# Reading an antibody interface on a DUF3240 domain, one mutation at a time

The target is a DUF3240 domain-containing protein from a Rhodocyclaceae bacterium, and the site poses a mixed chemical problem. One helical stretch, from A72 to A84, shows mostly small nonpolar residues: A72, G73, P76, A77, A80. Around it sit charges: R74 within the stretch, D71 at its edge, and R5 and E31 nearby. A binder must cover the greasy part without stranding the charged part.

The binder is an antibody Fv, with heavy chain VH and light chain VL. No binding was measured: structures and effects alike are the output of a structure prediction model. Residues are numbered sequentially along each chain.

Target: MSSTRHNACLKLILPSALEEQVIDHLLRHPEGVGPFLAYRADGHGRPGSIASSGEQVRGRAARVVVEIQLDAGRAPALVAGLKAELPNADIAWWLTPLMDSGDFS

Starting binder, VH and VL: VH: QVQLVQSEAEVKKPGSSVKVSCKASGGTFNNHVISWVRQAPGQGLEWMGGIVPILDITNYAQKFQGRVTITADKSTSTAYMELSSLRSEDTAVYYCARVNDYDPDSLGLPLAYWGQGTLVTVSS VL: DIQMTQSPSSLSASVGDRVTITCRASQSVSKYLNWYQQKPGKAPKLLIYAADKLQSGVPSRFSGSGSGTDFTLTISSLQPEDFATYYCQQDYDTPWTFGQGTKVEIK

Co-folded model of the target and the binder:
């Protein structure tokens, strides 16, 4: 039976230096968030997010993307909690609906 | 301060439909869950369903699946609940409620702000 | 569906008494448990959320405890305005469900 509990995906785009702190925050809510993934991506189009001189020359920034499955109603609360722990951090986010989700167990 | 104002009481015949409105003011609407909870005379509280307006995602209690439709109009900050195929046991006060302002230490969705309630009476 | 069972269904108490109401979930709801107060003819009022967090504007004589399946609402010294019906409610999984209510009456 598929789980309908996870009907949204929150994506966080963050500098590699913040990855561990963000992951630790998520793990403090193990029953409030679904599974999540972290992976590397190159960010474009955010002038203030480019940290190294190599990144500044190329106009790309090395980022970690964290994808989190959760109930759509909880996503704003999670964003608010992350903002409180990491005020003014160079983190972008967006939220998308999931049509369905589950695992093979 | 968040206020929810619901439409007026209605008297309906069995088999008809009712649509109750819930207008929000004094706070954010789009990214907070709006739920509908009903209470039959002398009875407890029963959650019917809810909507996340910015995503247009709804959840319905299975008991009401197929009879209830919850919608939101973001431009007017108004949620609607429509219940079809009314029966006498659907006579109740219908409340809309918005979840609390977010607490950074909790992912809970408690219902902090309630409308005044709309009495729907179904009688033959 | 997660069933929420309150105990007792009603109680009589005097002003100044310590009142304890329990709520049991049919399966774990972690700390996703809320308490509401409702007076006749009025909408419910949120008292406690996340099992033990006091809602803004609610008097400190109200407290909540518990996690998992067993939860308690305590009123440390009952006041005249506290005679009402109290509901627990889980927001762990949909459908969100309420207990059947506990009516607190004047003795």
């Amino acid at each position: 039976m598929s789980s309908t509990r996870h009907n949204a995906c929150l994506k966080l785009i963050l500098p590699s230096a913040l990855e561990e702190q963000v992951i630790d925050h998520l793990l403090r809510h193990p029953e409030g968030v679904g599974p999540f993934l972290a992976y590397r991506a190159d960010g474009h189009g955010r002038p203030g997010s480019i940290a190294s001189s190599g990144e500044q020359v190329r106009g790309r920034a090395a980022r970690v993307v964290v994808e989190i499955q959760l109930d759509a109603g909880r996503a704003p609360a999670l964003v608010a909690g992350l903002k409180a722990e990491l005020p003014n951090a160079d983190i972008a986010w967006w939220l998308t609906p999931l049509m369905d989700s589950g695992d093979f167990s | 301060q968040v206020q929810l104002v619901q439409s007026e009481a209605e008297v309906k015949k069995p088999g008809s439909s009712v649509k109750v409105s819930c207008k929000a003011s004094g706070g954010t609407f789009n990214n907070h869950v709006i739920s509908w909870v009903r209470q039959a005379p002398g009875q407890g509280l029963e959650w019917m369903g809810g909507i996340v307006p910015i995503l247009d995602i709804t959840n319905y209690a299975q008991k009401f699946q197929g009879r209830v439709t919850i919608t939101a109009d973001k431009s007017t900050s108004t949620a609607y609940m429509e219940l079809s195929s009314l029966r006498s046991e659907d006579t109740a006060v219908y409340y809309c409620a918005r979840v609390n302002d977010y607490d950074p230490d909790s992912l809970g969705l408690p219902l902090a702000y309630w409308g005044q309630g709309t009495l729907v009476t179904v009688s033959s | 569906d997660i069933q929420m069972t309150q105990s007792p269904s009603s109680l009589s108490a005097s002003v100044g008494d310590r009142v304890t109401i329990t709520c049991r979930a049919s399966q774990s709801v972690s700390k996703y448990l809320n308490w509401y107060q409702q007076k006749p003819g009025k909408a419910p009022k949120l008292l406690i959320y996340a099992a033990d967090k006091l809602q803004s504007g609610v008097p400190s004589r109200f407290s909540g405890s518990g996690s998992g399946t067993d939860f308690t609402l305590t009123i440390s010294s009952l006041q005249p305005e506290d005679f009402a019906t109290y509901y627990c409610q889980q927001d762990y999984d949909t459908p969100w469900t309420f207990g059947q209510g506990t009516k607190v009456e004047i003795k």

In the starting model, VH lays leucines, valines, an isoleucine and a tyrosine over the nonpolar stretch, while VL faces R5, E31 and R74. Each trial below changes the running best, which at first is this starting design.

## Trial 1: VH I57->V

I57 sits in CDR-H2 and rests against A72 and P97 of the target. The mutation trims the side chain slightly but keeps it nonpolar.

If I57->V is made, the binder is predicted to bind the target about equally well, and the running best stays as it was. V57 still touches A72 but no longer reaches P97. The P97 contact probably contributes little.

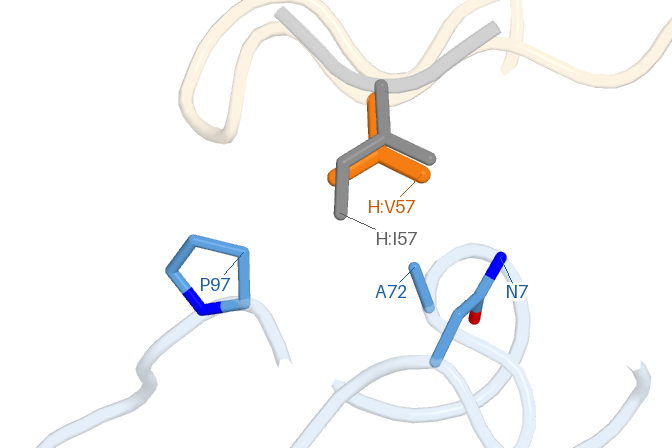
VH I57->V near target residues N7, A72 and P97, with the old side chain in gray, the new one in orange and the target in blue. Here and below, any dashes link polar atoms that lie close in one sampled model; the text goes by what most predictions agree on, which may be fewer bonds.

## Trial 2: VH L55->D

L55, also in CDR-H2, sits against A72 and L95, two nonpolar target residues. The mutation puts a negative charge there.

It seems from the prediction that the L55->D variant binds the target far less strongly than the running best, so it is dropped. The model cannot place D55 with any confidence. A likely reason is that a charged side chain pays to lose water and gets nothing back from alanine and leucine.

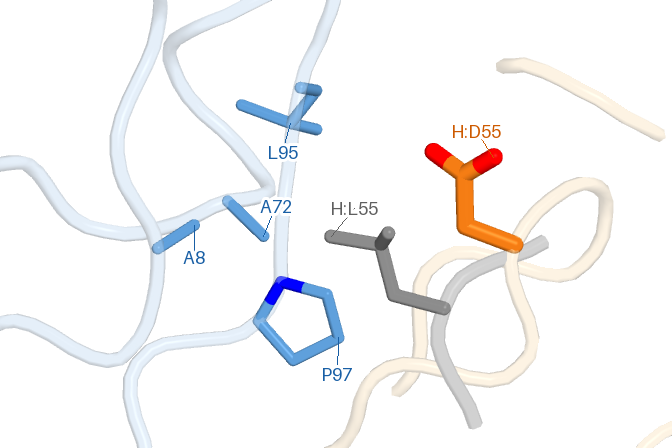
VH L55->D near target residues A8, A72, L95 and P97.

## Trial 3: VL Y32->L, Y92->W, T94->Y

Three VL positions change together. Y32 in CDR-L1 touches E31, G32 and R74 and hydrogen-bonds to the backbone of G32. Y92 in CDR-L3 lies against R5, and its backbone hydrogen-bonds to R5 and R74. T94, also in CDR-L3, has no steady target contact.

Entry for the Y32->L, Y92->W, T94->Y variant: an improved binder, by prediction. It becomes the running best. L32 keeps only E31. W92 covers both R5 and E31, though its backbone now bonds to R5 alone. Y94 meets D71, with a hydrogen bond. Elsewhere, VL D91 forms a salt bridge with R74, and VH L107 gains contact with E31. The new D71 and R74 interactions may help, but the trial cannot divide credit among the three mutations.

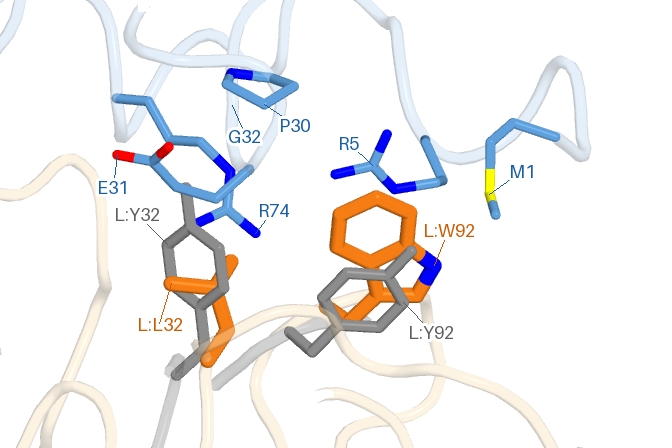
VL Y32->L and Y92->W near target residues M1, R5, P30, E31, G32 and R74.

## Trial 4: VH L55->F, VL D91->N, VL Y94->D

In the running best, VH L55 touches L95. VL D91 pairs with R74 through a salt bridge and a backbone hydrogen bond. VL Y94 holds D71. The mutations enlarge the first, neutralize the second and charge the third.

The short version for L55->F, D91->N, Y94->D: likely much worse binding, in the model's view. The running best stands. F55 actually touches more, reaching P76, W93 and L95, and D94 forms a salt bridge with R5. But N91 keeps only its backbone bond to R74, and the contact with D71 is gone. Losing those two interactions may outweigh the gains, though the mutations are not separated here.

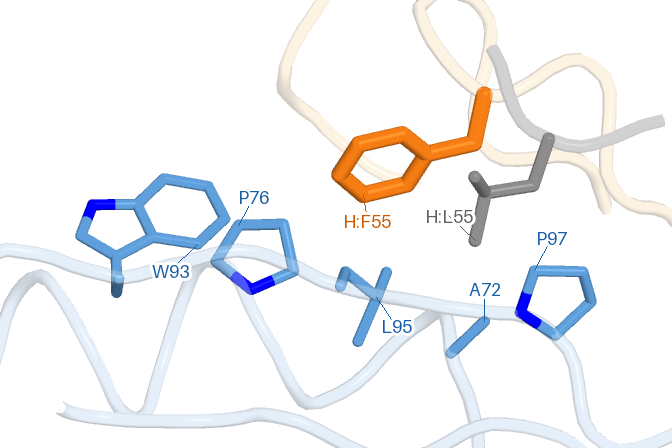
VH L55->F near target residues A72, P76, W93, L95 and P97.

## Trial 5: VH V33->K

V33 in CDR-H1 rests on G73, close to the acidic D71. The mutation swaps a small nonpolar side chain for a long, positively charged one.

It is V33->K whose predicted consequences are reported here: binding improves. The variant becomes the running best. K33 leaves G73 and comes only lightly against D71. Opposite charges attract, which plausibly accounts for the gain, although the modelled contact is slight.

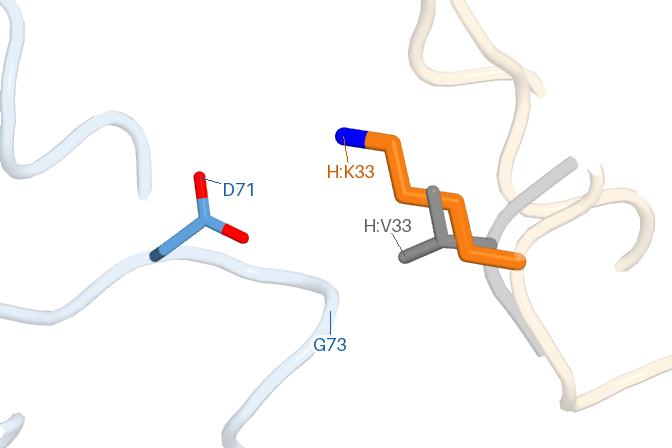
VH V33->K near target residues D71 and G73.

## Trial 6: VH N100->A, VL W92->Y, VL Y94->D

VH N100 in CDR-H3 has no steady target contact. VL W92 covers R5 and E31 and gives R5 a backbone hydrogen bond. VL Y94 holds D71.

If N100->A, W92->Y and Y94->D are made together, the binder is predicted to bind the target far worse. The running best is kept. A100 still touches nothing, and Y92 keeps R5 but loses E31. D94 now lies near D71, and the two negative charges should repel. VH K33 does form a salt bridge with D71, evidently not enough to compensate. The repulsion is a reasonable suspect, not an isolated cause.

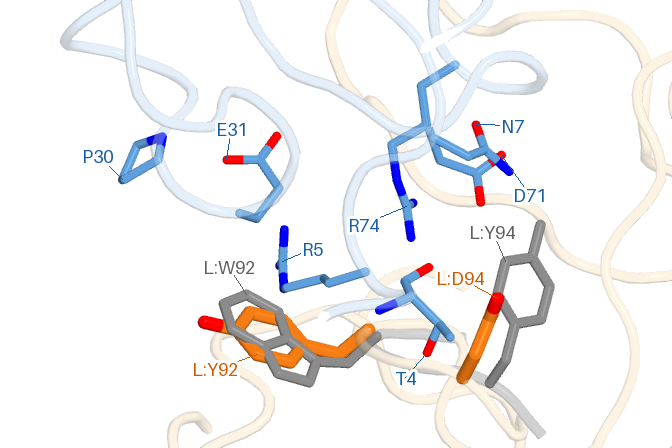
VL W92->Y and Y94->D near target residues T4, R5, N7, P30, E31, D71 and R74.

## Trial 7: VL D93->N

D93 in CDR-L3 hydrogen-bonds to T4 and lies against R5. The mutation removes its charge at nearly constant size.

It seems that the D93->N variant binds the target about as strongly as the running best, as far as the model can tell, and the running best is unchanged. N93 still touches R5 but loses the bond to T4. Neither that bond nor the negative charge appears to matter much here.

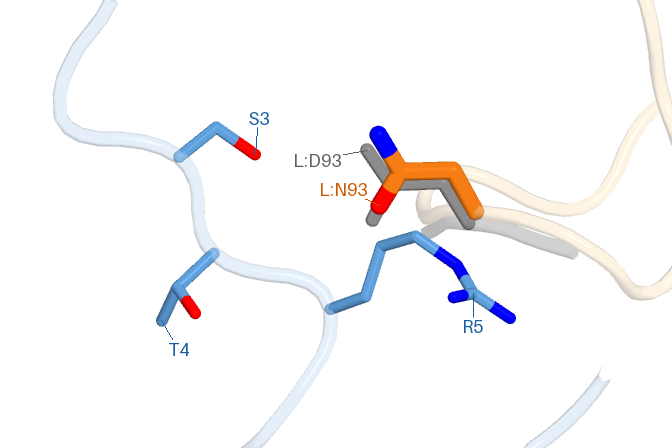
VL D93->N near target residues S3, T4 and R5.

## Trial 8: VH S106->N

S106 in CDR-H3 makes only glancing contact with H29, E31 and A77. The mutation exchanges one small polar side chain for a somewhat larger one.

Entry for the S106->N variant: an equivalent binder, by prediction. The running best remains. N106 grazes the same three residues, while VH N59 picks up a hydrogen bond to N7. With the local contacts unchanged, a flat result is unsurprising.

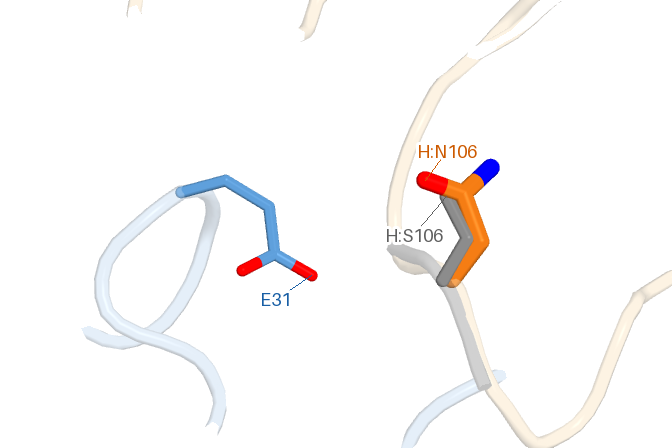
VH S106->N near target residue E31.

## Trial 9: VH L107->N

L107 in CDR-H3 is in the thick of the interface. Its side chain meets H29, E31, G32, R74, A77 and L78, and its backbone hydrogen-bonds to E31 and R74. The mutation makes it polar.

The short version for L107->N: likely far worse binding, according to the model. It is not carried forward. N107 gains a side-chain hydrogen bond to the backbone of H29 and keeps the backbone bond to R74, but loses its nonpolar contacts and the bond to E31. VL W92 and D93 also come away from R5. One new hydrogen bond probably cannot repay the lost greasy contact.

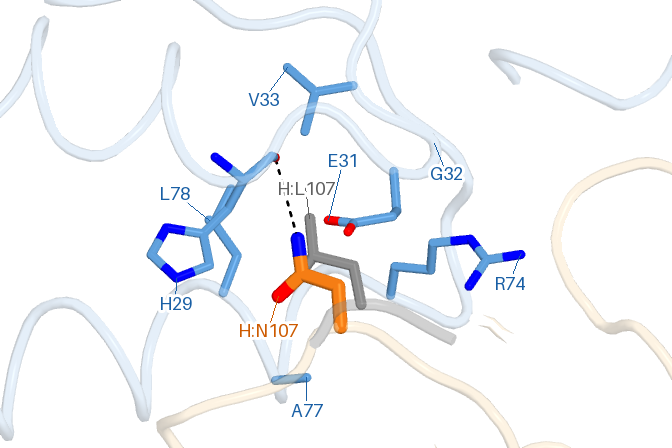
VH L107->N near target residues H29, E31, G32, V33, R74, A77 and L78.

## Trial 10: VL D93->E

D93 again, bonded to T4 and touching R5. This mutation keeps the negative charge and lengthens the side chain.

It is D93->E whose predicted consequences are reported here: binding holds, and so does the running best. E93 keeps both partners and touches T4 more fully. Hydrogen bonds also appear from VH N59 to N7 and between the backbones of VL Y94 and T4. The added contacts bring no predicted gain, and the model does not show why.

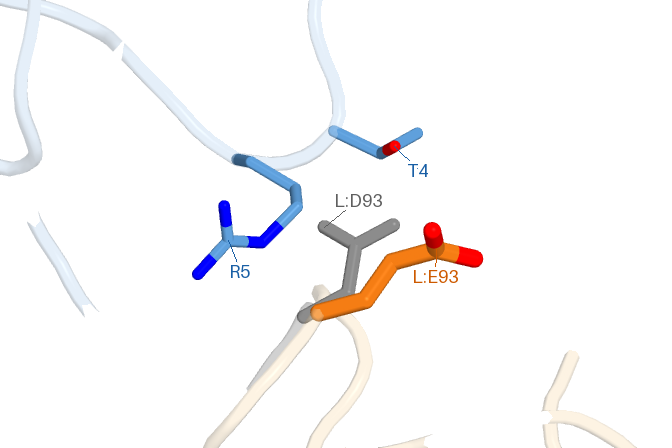
VL D93->E near target residues T4 and R5.

## Trial 11: VH N59->F

N59 in CDR-H2 only grazes N7 of the target. The mutation replaces a polar side chain with a large aromatic one.

If N59->F is made, the binder is predicted to bind the target better. This variant becomes the running best. F59 lightly touches N7, D71 and G73. Other contacts shift: VH Y102 reaches A80, and the backbones of VH P104 and VL W92 bond to H29 and R74, while VH L107 leaves R74 and VH L109 leaves G73. Extra aromatic surface may help, but such light contacts explain the gain only partly.

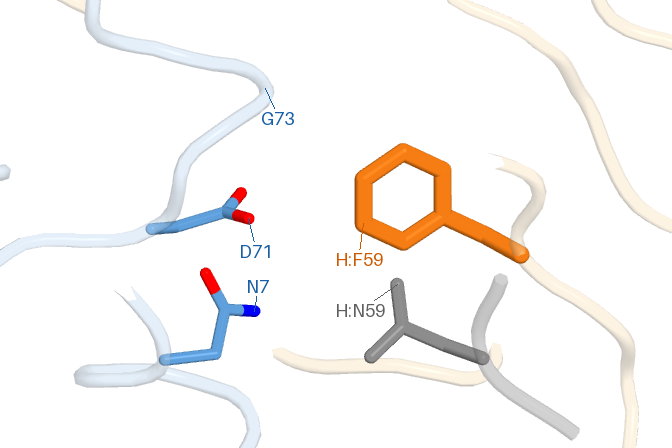
VH N59->F near target residues N7, D71 and G73.

## Trial 12: VH V52->H

V52 in CDR-H2 lightly touches G73 and P76. The mutation introduces a larger, more polar ring.

It seems that the V52->H variant binds the target less strongly than the running best, again by prediction, and it is set aside. H52 grazes the same two residues. Nearby, VH L55 gains A72 and VH L109 regains G73, but VH Y102 loses A80 and VH P104 loses its backbone bond to H29. Polarity beside a nonpolar patch may be the cost; the contacts alone do not settle it.

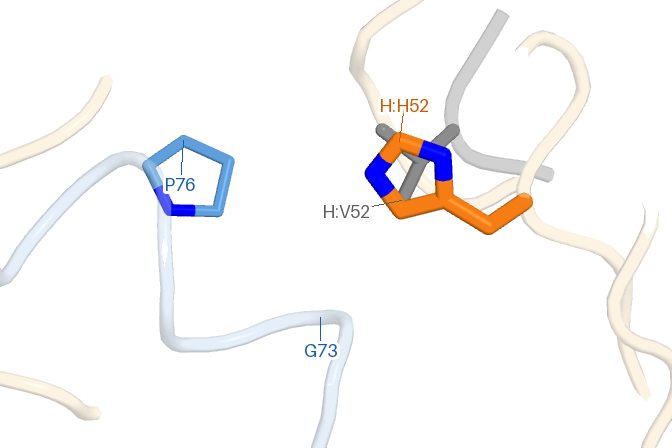
VH V52->H near target residues G73 and P76.

## Trial 13: VH F59->S, VL L32->D, VL W92->F

VH F59 lightly touches N7, D71 and G73. VL L32 rests on E31. VL W92 covers R5 and E31, with backbone bonds to R5 and R74.

Entry for the F59->S, L32->D, W92->F variant: a far weaker binder, by prediction. The running best stays. S59 has no steady contact. D32 forms a salt bridge with R74 but also sits near E31, a like charge. F92 keeps R5, losing E31 and the bond to R74. Repulsion at E31 may contribute, but the three effects cannot be untangled.

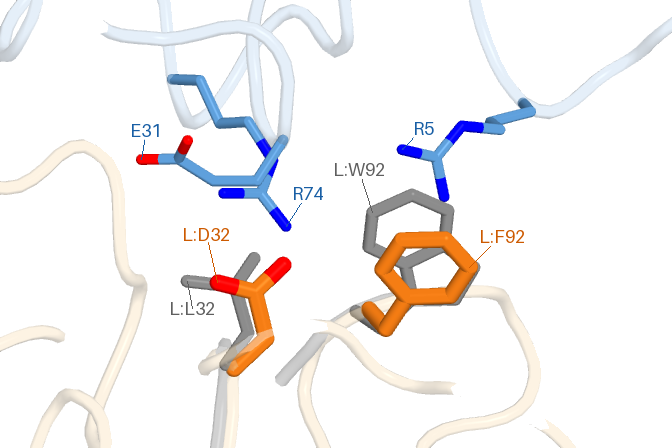
VL L32->D and W92->F near target residues R5, E31 and R74.

## Trial 14: VH L109->N

L109 in CDR-H3 lies against R74. The mutation replaces its nonpolar side chain with a polar amide.

The short version for L109->N: likely far worse binding, on the model's evidence. The running best is retained. N109 still touches R74, yet the surroundings rearrange: VH Y102 leaves P76 and A80, VH N31 leaves P76, and VH I54 and L55 move onto P76. Losing nonpolar character here probably disturbs how the loops settle.

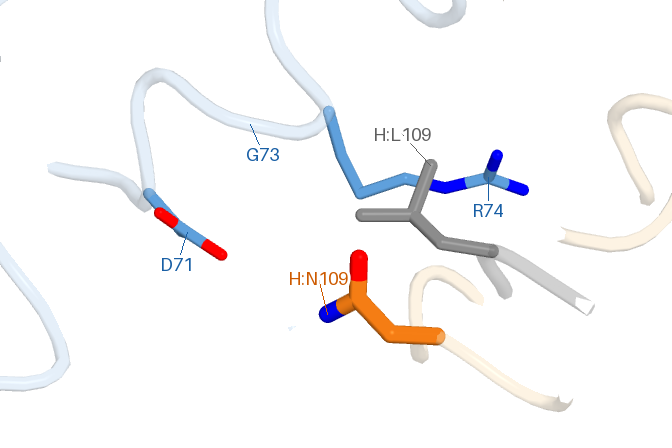
VH L109->N near target residues D71, G73 and R74.

## Trial 15: VL W92->Y

W92 covers R5 and E31, and its backbone bonds to R5 and R74. Here the mutation to a smaller aromatic is made alone.

It is W92->Y whose predicted consequences are reported here: binding holds, and the running best is unchanged. Y92 keeps R5 and both backbone bonds but loses E31, which VL S30 now touches instead. An aromatic ring beside R5 seems to suffice.

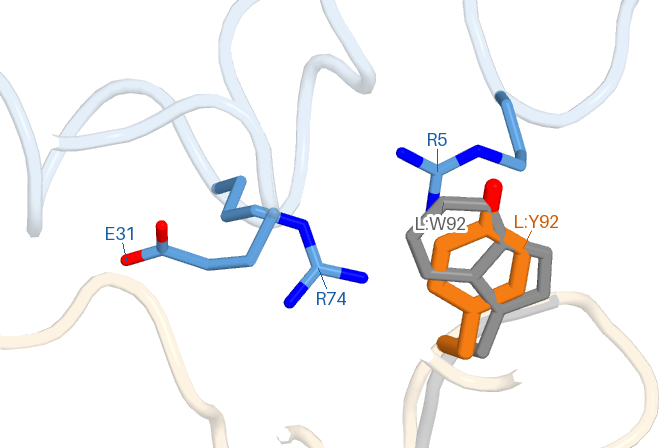
VL W92->Y near target residues R5, E31 and R74.

## Trial 16: VL S30->Y

S30 in CDR-L1 only brushes E31. The mutation adds a large aromatic side chain.

If S30->Y is made, the binder is predicted to bind the target about equally well, so the running best stands. Y30 makes fuller contact with the target's P30 and E31. More contact at this edge evidently need not mean stronger predicted binding.

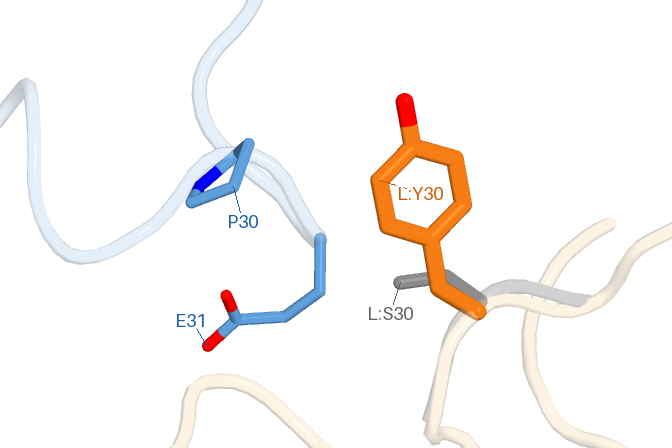
VL S30->Y near target residues P30 and E31.

## The final design

The overall best is the variant from trial 11, with VH V33->K and N59->F and VL Y32->L, Y92->W and T94->Y. It is predicted to bind far better than the starting design.

Final binder, VH and VL: VH: QVQLVQSEAEVKKPGSSVKVSCKASGGTFNNHKISWVRQAPGQGLEWMGGIVPILDITFYAQKFQGRVTITADKSTSTAYMELSSLRSEDTAVYYCARVNDYDPDSLGLPLAYWGQGTLVTVSS VL: DIQMTQSPSSLSASVGDRVTITCRASQSVSKLLNWYQQKPGKAPKLLIYAADKLQSGVPSRFSGSGSGTDFTLTISSLQPEDFATYYCQQDWDYPWTFGQGTKVEIK

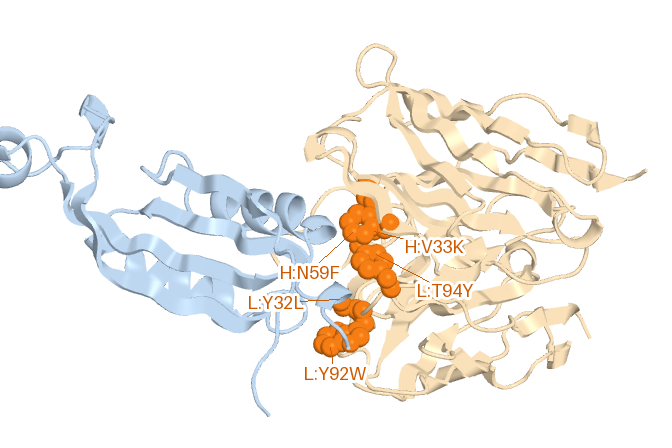
The whole final complex, with the target in pale blue, the binder in pale orange and the side chains that differ from the start as orange spheres.

## What this target wants from a binder

The predictions favor a nonpolar core from VH. Positions 107 and 109 call for leucine, since asparagine is predicted to be far worse at either. Position 55 also wants a nonpolar side chain: aspartate fails badly alone, while phenylalanine was tried only in company. Valine suits position 52 better than histidine, and position 57 accepts isoleucine or valine.

Near D71, the predictions favor a lysine at VH 33 and a phenylalanine at VH 59. Tyrosine at VL 94 can hydrogen-bond to D71; aspartate there appears in two much weaker variants, always alongside other mutations, so avoiding it is sensible but unproven.

On the VL side, an aromatic at 92 suits R5, with tryptophan and tyrosine about equal. Keeping D91 opposite R74 looks prudent, as does keeping a negative charge away from E31 at VL 32, though neither was tested alone. VL 30, VL 93 and VH 106 tolerate the changes tried, so they offer freedom more than strength.